User: Which surface does this nanobody cover on its target, a cupin type-2 domain-containing protein from a Spirochaetota bacterium?

Target: MYEHFVIRAWKERGELCEKPYKREIVPLFGPELRKVPEFNVNITYIDPFSRTQYHSHVIAELIWVLSGHGEVLMEKEKYALEPDTVLYVPKGVFHHIINNSPETMKLINVFAPGMNRAEQKKRVVTKDPPVEQGRD

Starting nanobody: QVQLQESGGGLVQAGGSLRLSCAASGNISSFYRVGWYRQAPGKEREFVAGIFDDDIDYADSVKGRFTISRDNAKNTVYLQMNSLKPEDTAVYYCAARRRHATKWYWGQGTQVTVSS

Modelled complex:
């Protein structure tokens, strides 16, 4: 009897994050959502020509690109993103994802271990991204 | 397939007003996200105003001066631009996305030029 663990994500209502950048976050699992203590799972939709904040968090994150193209900045290093790119963000590592295309970028975000969403939000550190980095 | 076509651009003096229209061909009554973007020469395209389900939002640079509206009967979206400034000079694009899709439909753009 596991029907409540099988989620049709396209039927879930998301939260619009308008500030500072346009994206939609659809929470699927977590300690407070469906009583899943091991991790938090979201889908993120990043609007065309939008991005995430340059931030770090106290728990590790796995990000899987389901569709779309863009780039990630991890600390001072940029990497291209395309479908089925998977990246691991260690706790405390600053990063942001940039959608520089005319299409929505769709991601799965997994945070581990699971954390109360309000507590996680309080522990996010945000700063201005580096203006430009030299090449190796 | 849906096609979007902008109109209403032109040359206007600073402080003036323009109203942009975005007409859609085909059935777009179910658009989930619809709005306006703009691109000035040598700059990246940026969000201006949008209707997201039941919510409306504006870029900070246009809030209070621009108003987005939608007429579903005419399959048309409008952008009323008041108190125009030279920095509003750009090609303005209408854009829309259906619920659950990642593909966006884009118009060809209409030029807005604001002289001082």
């Amino acid at each position: 009897m596991y029907e409540h663990f099988v989620i049709r994500a396209w039927k879930e209502r998301g939260e619009l994050c308008e500030k500072p950048y346009k994206r939609e976050i659809v929470p699927l699992f977590g300690p407070e959502l469906r009583k899943v203590p091991e991790f938090n799972v979201n889908i993120t939709y990043i609007d065309p020509f939008s991005r995430t904040q340059y931030h770090s968090h106290v728990i590790a994150e796995l990000i899987w690109v389901l569709s779309g193209h863009g780039e990630v900045l991890m600390e001072k290093e940029k990497y291209a993103l395309e479908p089925d790119t998977v990246l691991y963000v260690p706790k405390g590592v600053f990063h942001h994802i940039i959608n520089n295309s005319p299409e929505t970028m769709k991601l799965i975000n997994v945070f581990a271990p699971g954390m109360n969403r309000a507590e996680q939000k309080k522990r996010v550190v945000t700063k201005d991204p580096p203006v430009e980095q030299g090449r190796d | 397939q849906v096609q979007l076509q902008e109109s209403g651009g032109g040359l206007v003096q600073a402080g003036g007003s323009l109203r942009l229209s975005c007409a859609a061909s085909g059935n777009i009554s179910s658009f989930y996200r619809v709005g306006w973007y703009r691109q000035a020469p040598g700059k990246e395209r940026e969000f201006v105003a949008g209707i997201f389900d039941d919510d409306i939002d504006y870029a900070d640079s246009v809030k209070g001066r621009f108003t987005i509206s939608r007429d579903n009967a005419k399959n048309t979206v409008y952008l009323q631009m008041n108190s125009l400034k030279p920095e509003d000079t750009a090609v303005y694009y209408c854009a829309a996305r259906r619920r659950h899709a990642t593909k966006w439909y884009w118009g060809q753009g209409t030029q807005v030029t604001v002289s001082s």

Advisor: It covers strands and loops around target Trp10, Leu16 to Glu24, Asp47 to Phe49, and Pro102 to Lys106. All structures and outcomes here are computed, with no experimental backing. Numbering is sequential, not an antibody scheme, and residues are the binder's unless marked as the target's. Each trial starts from the baseline, the best design so far.

User: His100 touches target Trp10, and Trp104 rests against target Pro48, Glu103 and Thr104. How does tyrosine in place of each affect the favourability of binding?

Advisor: It is predicted to fall sharply. No reliable pose emerges, so neither mutation can be singled out.

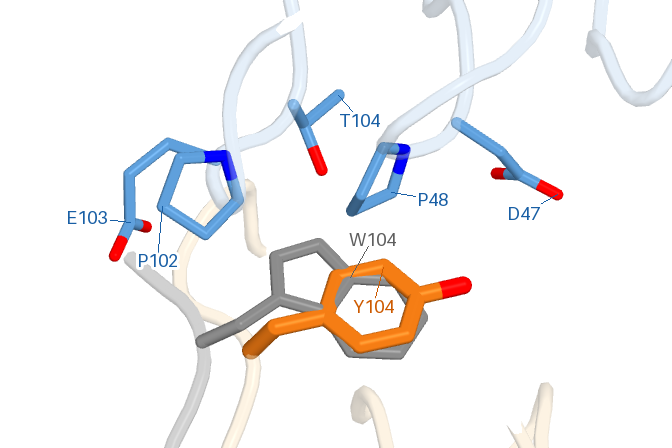
Tyrosine (orange) in place of Trp104 (gray), with target residues including Pro48, Glu103 and Thr104 in blue. The close-ups each come from a single predicted structure, whose polar contacts are dashed; a bond that most other predictions lack is treated as absent in the text.

User: Will the target be bound less tightly with lysine in place of His100 and leucine in place of Lys103, which grazes target Glu103?

Advisor: Yes, less tightly, by prediction. Leu103 keeps that slight contact. Lys100 still meets target Trp10 but lacks histidine's hydrogen bond to its backbone, a possible cause.

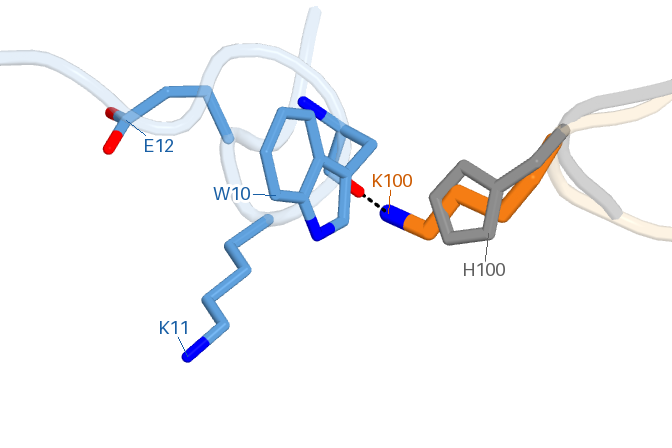
Lysine in place of His100, near target Trp10, Lys11 and Glu12.

User: Arg33 forms a salt bridge with target Asp47. Assume leucine in place of Arg33, tyrosine in place of His100 and arginine in place of Trp104. Is binding predicted to drop?

Advisor: Yes, it is predicted to drop steeply, with no dependable pose. Removing both a salt bridge and tryptophan's broad ring may be too costly.

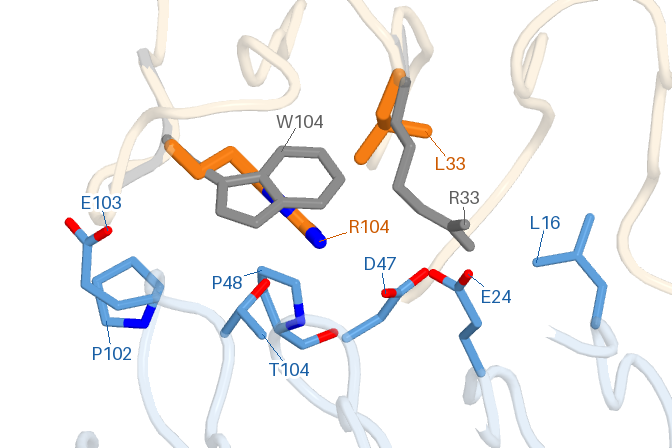
Arginine in place of Trp104 and leucine in place of Arg33, overlaid on the earlier pose near target Asp47, Pro48 and Glu103.

User: Thr102 touches target Lys106 and pairs backbones with target Thr104. Would valine in place of Thr102 and tyrosine in place of Trp104 help engagement?

Advisor: No, they are expected to hinder it greatly. The pose is uncertain, though suspicion falls on Tyr104, shared with the first trial.

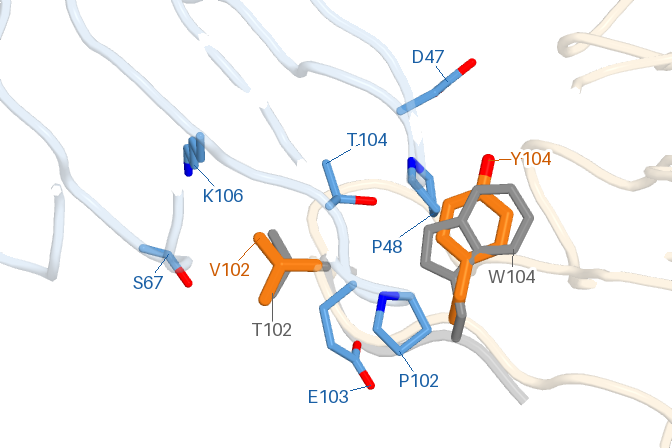
Tyrosine in place of Trp104 and valine in place of Thr102, near target Pro48, Thr104 and Lys106.

User: Phe52 leans on target Leu16, and His100 on target Trp10. How is binding favourability affected by alanine in place of Phe52 and arginine in place of His100?

Advisor: It is predicted to go up, making this the baseline. Ala52 only brushes target Leu16 and Glu18. Arg100 hydrogen-bonds to target Glu12's backbone, forms a salt bridge with target Glu24 and lies against target Tyr45. Tyr32 loses its hydrogen bond to target Glu24, while Arg33 gains a bridge to target Glu18. Arginine's reach and multiple hydrogen-bond donors plausibly suit this site, but neither mutation is tested alone.

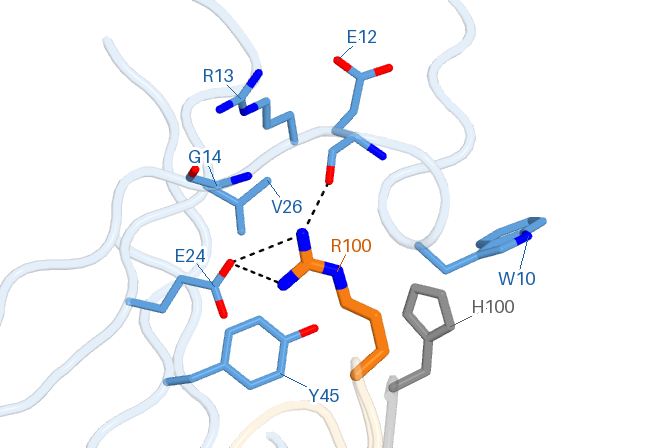
Arginine in place of His100, near target Glu12, Glu24 and Tyr45.

User: Arg33 now bridges target Glu18 and Asp47, while Thr102 and Trp104 bond to target Thr104. Will binding loosen with leucine in place of both Arg33 and Trp104, and glutamate in place of Thr102?

Advisor: Yes, predicted binding is far looser. No trustworthy pose shows why, though leucine can supply neither arginine's charge nor tryptophan's flat surface.

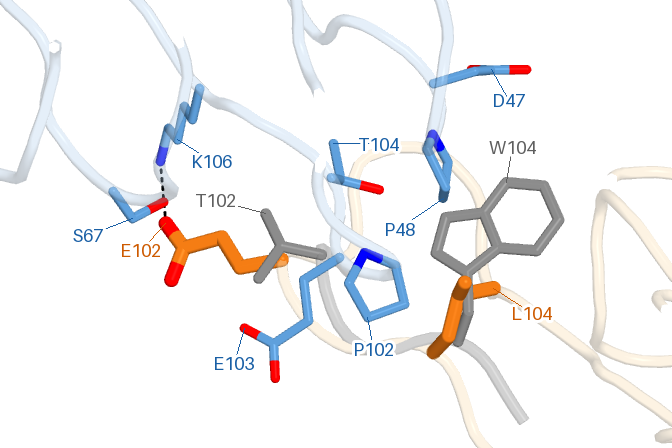
Leucine in place of Trp104 and glutamate in place of Thr102, near target Pro48, Thr104 and Lys106.

User: Ala52 and Asp55 sit near target Glu18, and Arg100 bridges target Glu24. Assume tyrosine in place of Ala52, glycine in place of Asp55 and histidine in place of Arg100. Does binding drop?

Advisor: Yes, it is predicted to drop. Tyr52 makes only glancing contacts, Gly55 has no steady ones, and His100 returns to target Trp10. Losing the bridges from Arg100 to target Glu24 and from Arg33 to target Glu18 probably contributes.

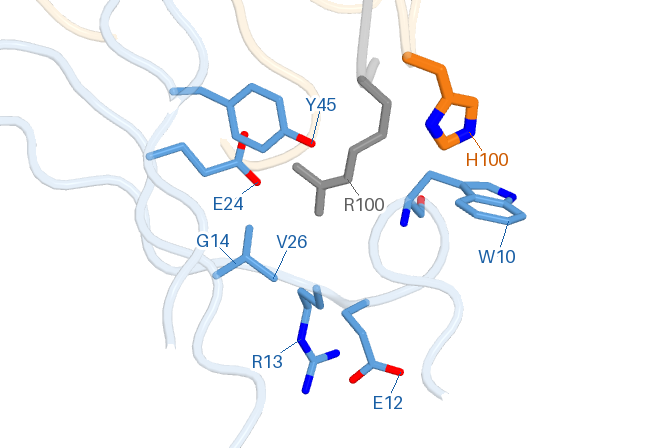
Histidine in place of Arg100, near target Trp10, Glu24 and Tyr45.

User: Asp57 pairs with target Lys19 and Lys22, and Trp104 covers target Pro48. Would you expect arginine in place of Asp57 and tyrosine in place of Trp104 to help?

Advisor: No, predicted engagement suffers badly, with no settled pose. Arginine might repel those lysines, but Tyr104 again confounds the comparison.

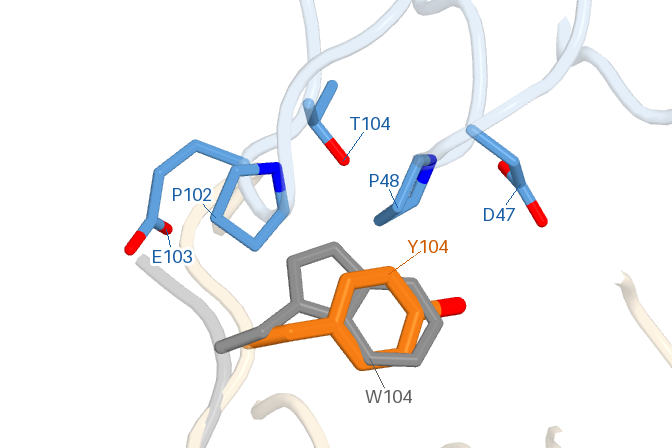
Tyrosine in place of Trp104, overlaid on the earlier pose near target Pro48, Glu103 and Thr104.

User: Tyr58's backbone bonds to target Lys19, Thr102's to target Thr104, and Lys103 grazes target Glu103. How does favourability respond to histidine in place of Tyr58, methionine in place of Thr102 and arginine in place of Lys103?

Advisor: Computed favourability goes down. Both backbone bonds survive, Met102 adds contact with target Tyr45, and Arg103 has no steady partner. Arg99 approaches target Arg13, perhaps causing repulsion, but the contacts offer no clear explanation.

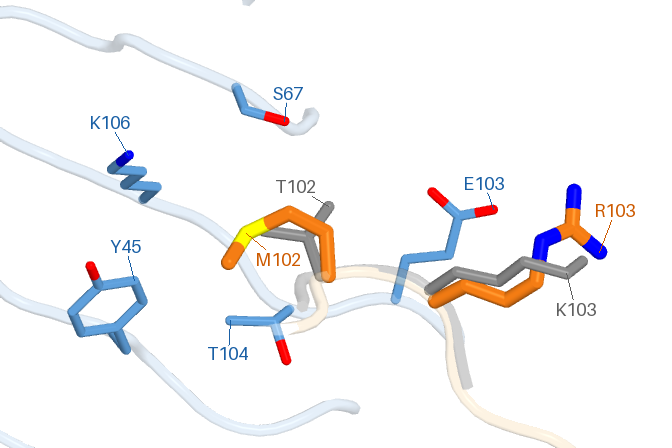
Methionine in place of Thr102 and arginine in place of Lys103, near target Tyr45, Glu103 and Thr104.

User: Asp55 neighbours target Glu18, Tyr58 bonds to target Lys19, and Arg97 skims target Glu24 and Thr104. Will binding be less tight with asparagine in place of both Asp55 and Arg97, and leucine in place of Tyr58?

Advisor: No, it is modelled as tighter, and all three join the baseline. The new residues make little target contact, and Arg33 loses its bridge to target Glu18. However, Asp55 is gone and Asp57 no longer crowds that glutamate, so reduced repulsion may explain the gain.

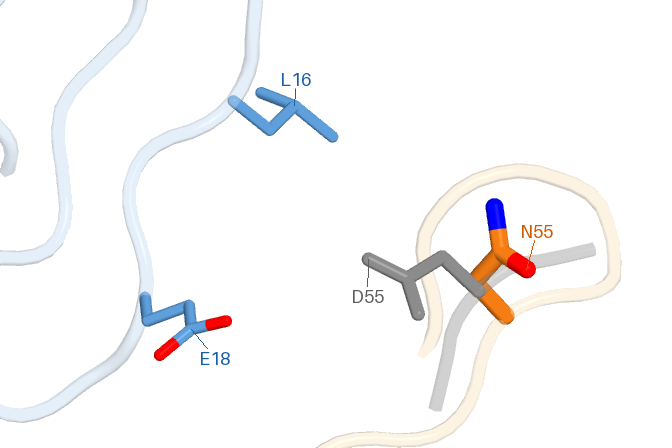
Asparagine in place of Asp55, near target Leu16 and Glu18.

User: Arg33, Arg100 and Thr102 hold target Asp47, Glu24 and Thr104, respectively. Assume isoleucine in place of Arg33, lysine in place of Arg100 and arginine in place of Thr102. Is a drop predicted?

Advisor: Yes, a large drop is predicted, without a credible pose. Disturbing three attachment points together may be responsible.

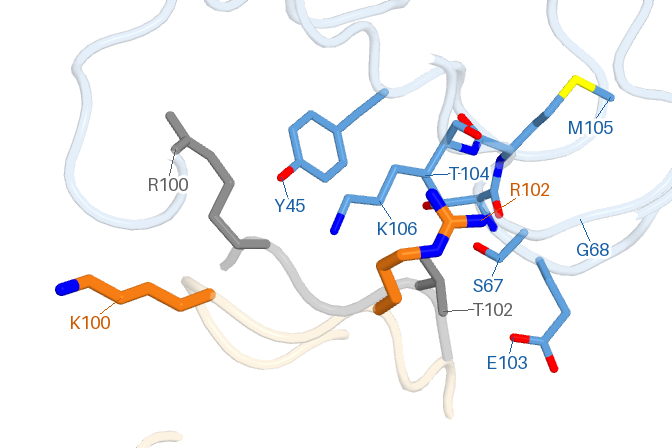
Arginine in place of Thr102 and lysine in place of Arg100, overlaid on the earlier pose near target Tyr45, Thr104 and Lys106.

User: Arg98 has no steady target contact, and Ala101 brushes target Thr104. Would proline in place of Arg98 and glycine in place of Ala101 help engagement?

Advisor: Yes, they are expected to help, and both enter the baseline. Pro98 has no lasting target contact, and Gly101 skims target Tyr45. Thr102 releases target Thr104, but Tyr32 regains target Glu24 and Arg33 regains target Glu18. Proline's rigidity and glycine's freedom may reshape the CDR3 loop so that other residues fit better.

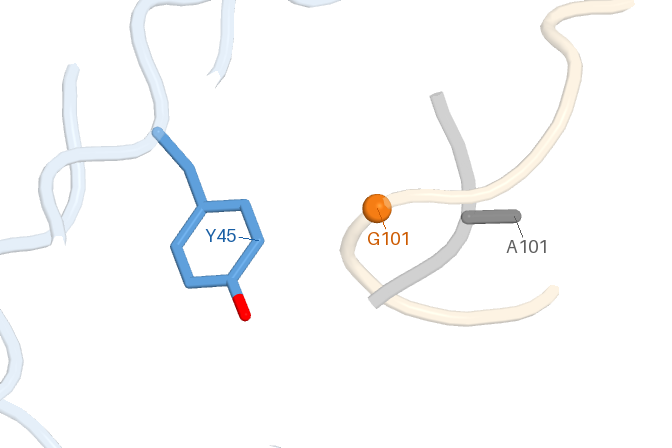
Glycine in place of Ala101, near target Tyr45.

User: Val34 lacks steady target contact, Leu58's backbone now bonds to target Lys19, and Arg100 bridges target Glu24. What happens to favourability with isoleucine in place of Val34, tyrosine in place of Leu58 and histidine in place of Arg100?

Advisor: It goes far down in the prediction. Ile34 gains no contact, Tyr58 grazes target Lys19, and His100 settles on target Trp10. Target Glu24 loses both its salt bridge and its bond to Tyr32, a likely cost.

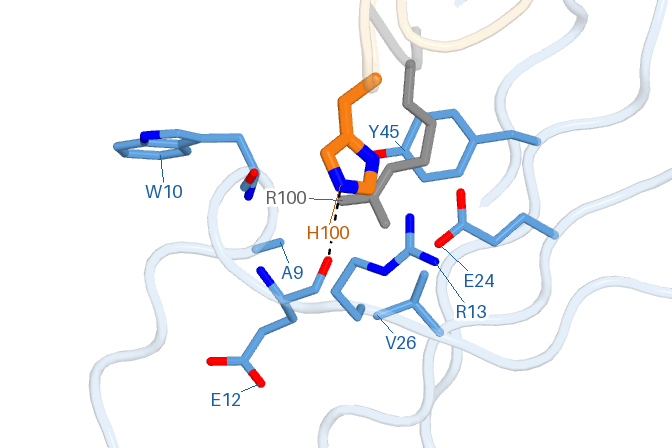
Histidine in place of Arg100, near target Trp10, Glu12 and Glu24.

User: Arg100 and Gly101 both adjoin target Tyr45. Will the target be held less tightly with histidine in place of Arg100 and alanine in place of Gly101?

Advisor: Yes, much less tightly, as modelled. Ala101 brushes target Thr104. His100 touches target Trp10 and Tyr45 and even hydrogen-bonds to target Glu24, apparently a poor substitute for a salt bridge. As in the previous trial, Tyr32 and Arg33 each lose an interaction, and Arg99 nears the like-charged target Arg13.

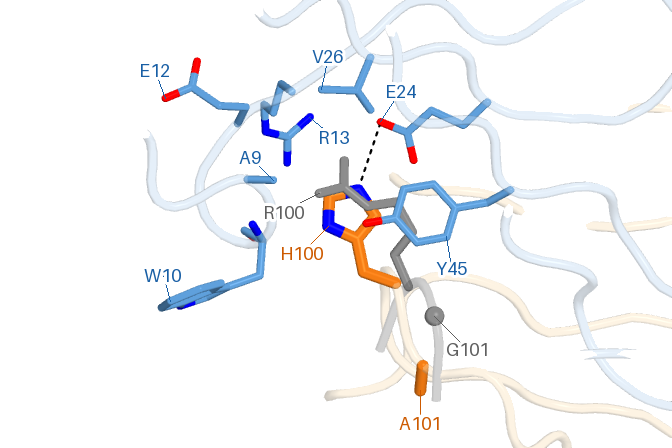
Histidine in place of Arg100 and alanine in place of Gly101, near target Trp10, Glu24 and Tyr45.

User: Arg33 and Arg100 between them bridge target Glu18, Asp47 and Glu24. Assume tyrosine in place of Arg33 and threonine in place of Arg100. Does binding drop?

Advisor: Yes, it is predicted to drop heavily. The pose is unresolved, but neutral side chains would presumably leave those acids unpaired.

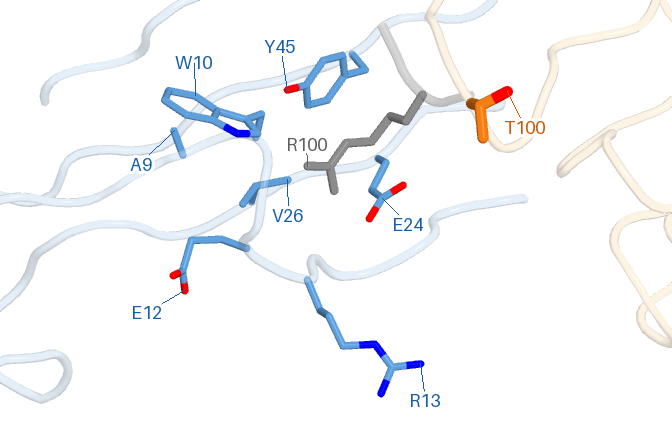
Threonine in place of Arg100, overlaid on the earlier pose near target Trp10, Glu24 and Tyr45.

User: Ala59 grazes target Lys19, and Trp104 contacts target Pro48, Glu103 and Thr104. Would glutamate in place of Ala59 and lysine in place of Trp104 help?

Advisor: No, they are expected to hinder engagement severely. The binder shifts pose, Glu59 has no steady partner, and Lys104 bridges target Glu103. That charge pair seemingly cannot replace tryptophan's packing and hydrogen bonds.

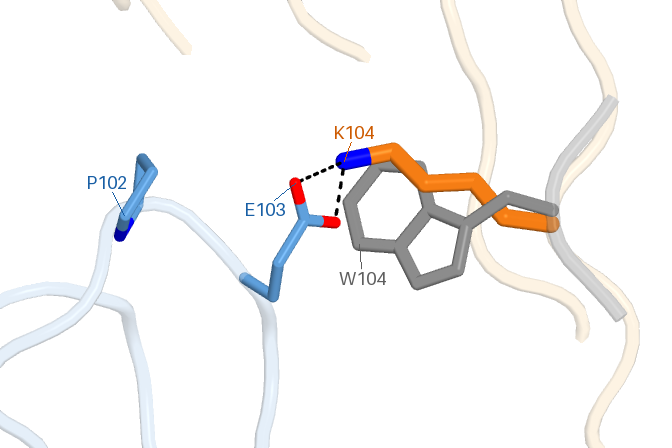
Lysine in place of Trp104, with the old binder overlaid on the new pose near target Pro102 and Glu103.

User: Which design is best overall?

Advisor: The baseline from the twelfth trial, predicted to bind far better than the start. It carries Ala52, Asn55, Leu58, Asn97, Pro98, Arg100 and Gly101, and its interface is confidently modelled.

Final nanobody: QVQLQESGGGLVQAGGSLRLSCAASGNISSFYRVGWYRQAPGKEREFVAGIADDNIDLADSVKGRFTISRDNAKNTVYLQMNSLKPEDTAVYYCAANPRRGTKWYWGQGTQVTVSS

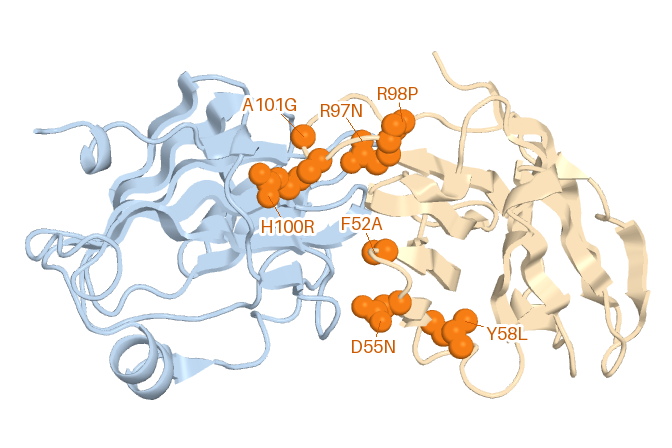
The final complex, with the target pale blue, the binder pale orange and side chains differing from the start as orange spheres.

User: What does this target want from a binder?

Advisor: The predictions favour arginine at binder position 100, reaching target Glu24, Tyr45 and the backbone of target Trp10 and Glu12, and arginine at 33 for target Glu18 and Asp47. They also favour Trp104's broad ring against target Pro48 and Glu103. Asp57 and Asp60 complement target Lys19, while Tyr32, Tyr37, Phe47 and Trp106, never varied, add aromatic packing.

Mutations always come in groups here, so individual roles remain inferences. Still, the predictions favour a neutral residue at 55 and Pro98 together with Gly101. They argue against replacing Trp104 or Arg33, shortening Arg100, or bringing like charges near target Glu18 and Arg13.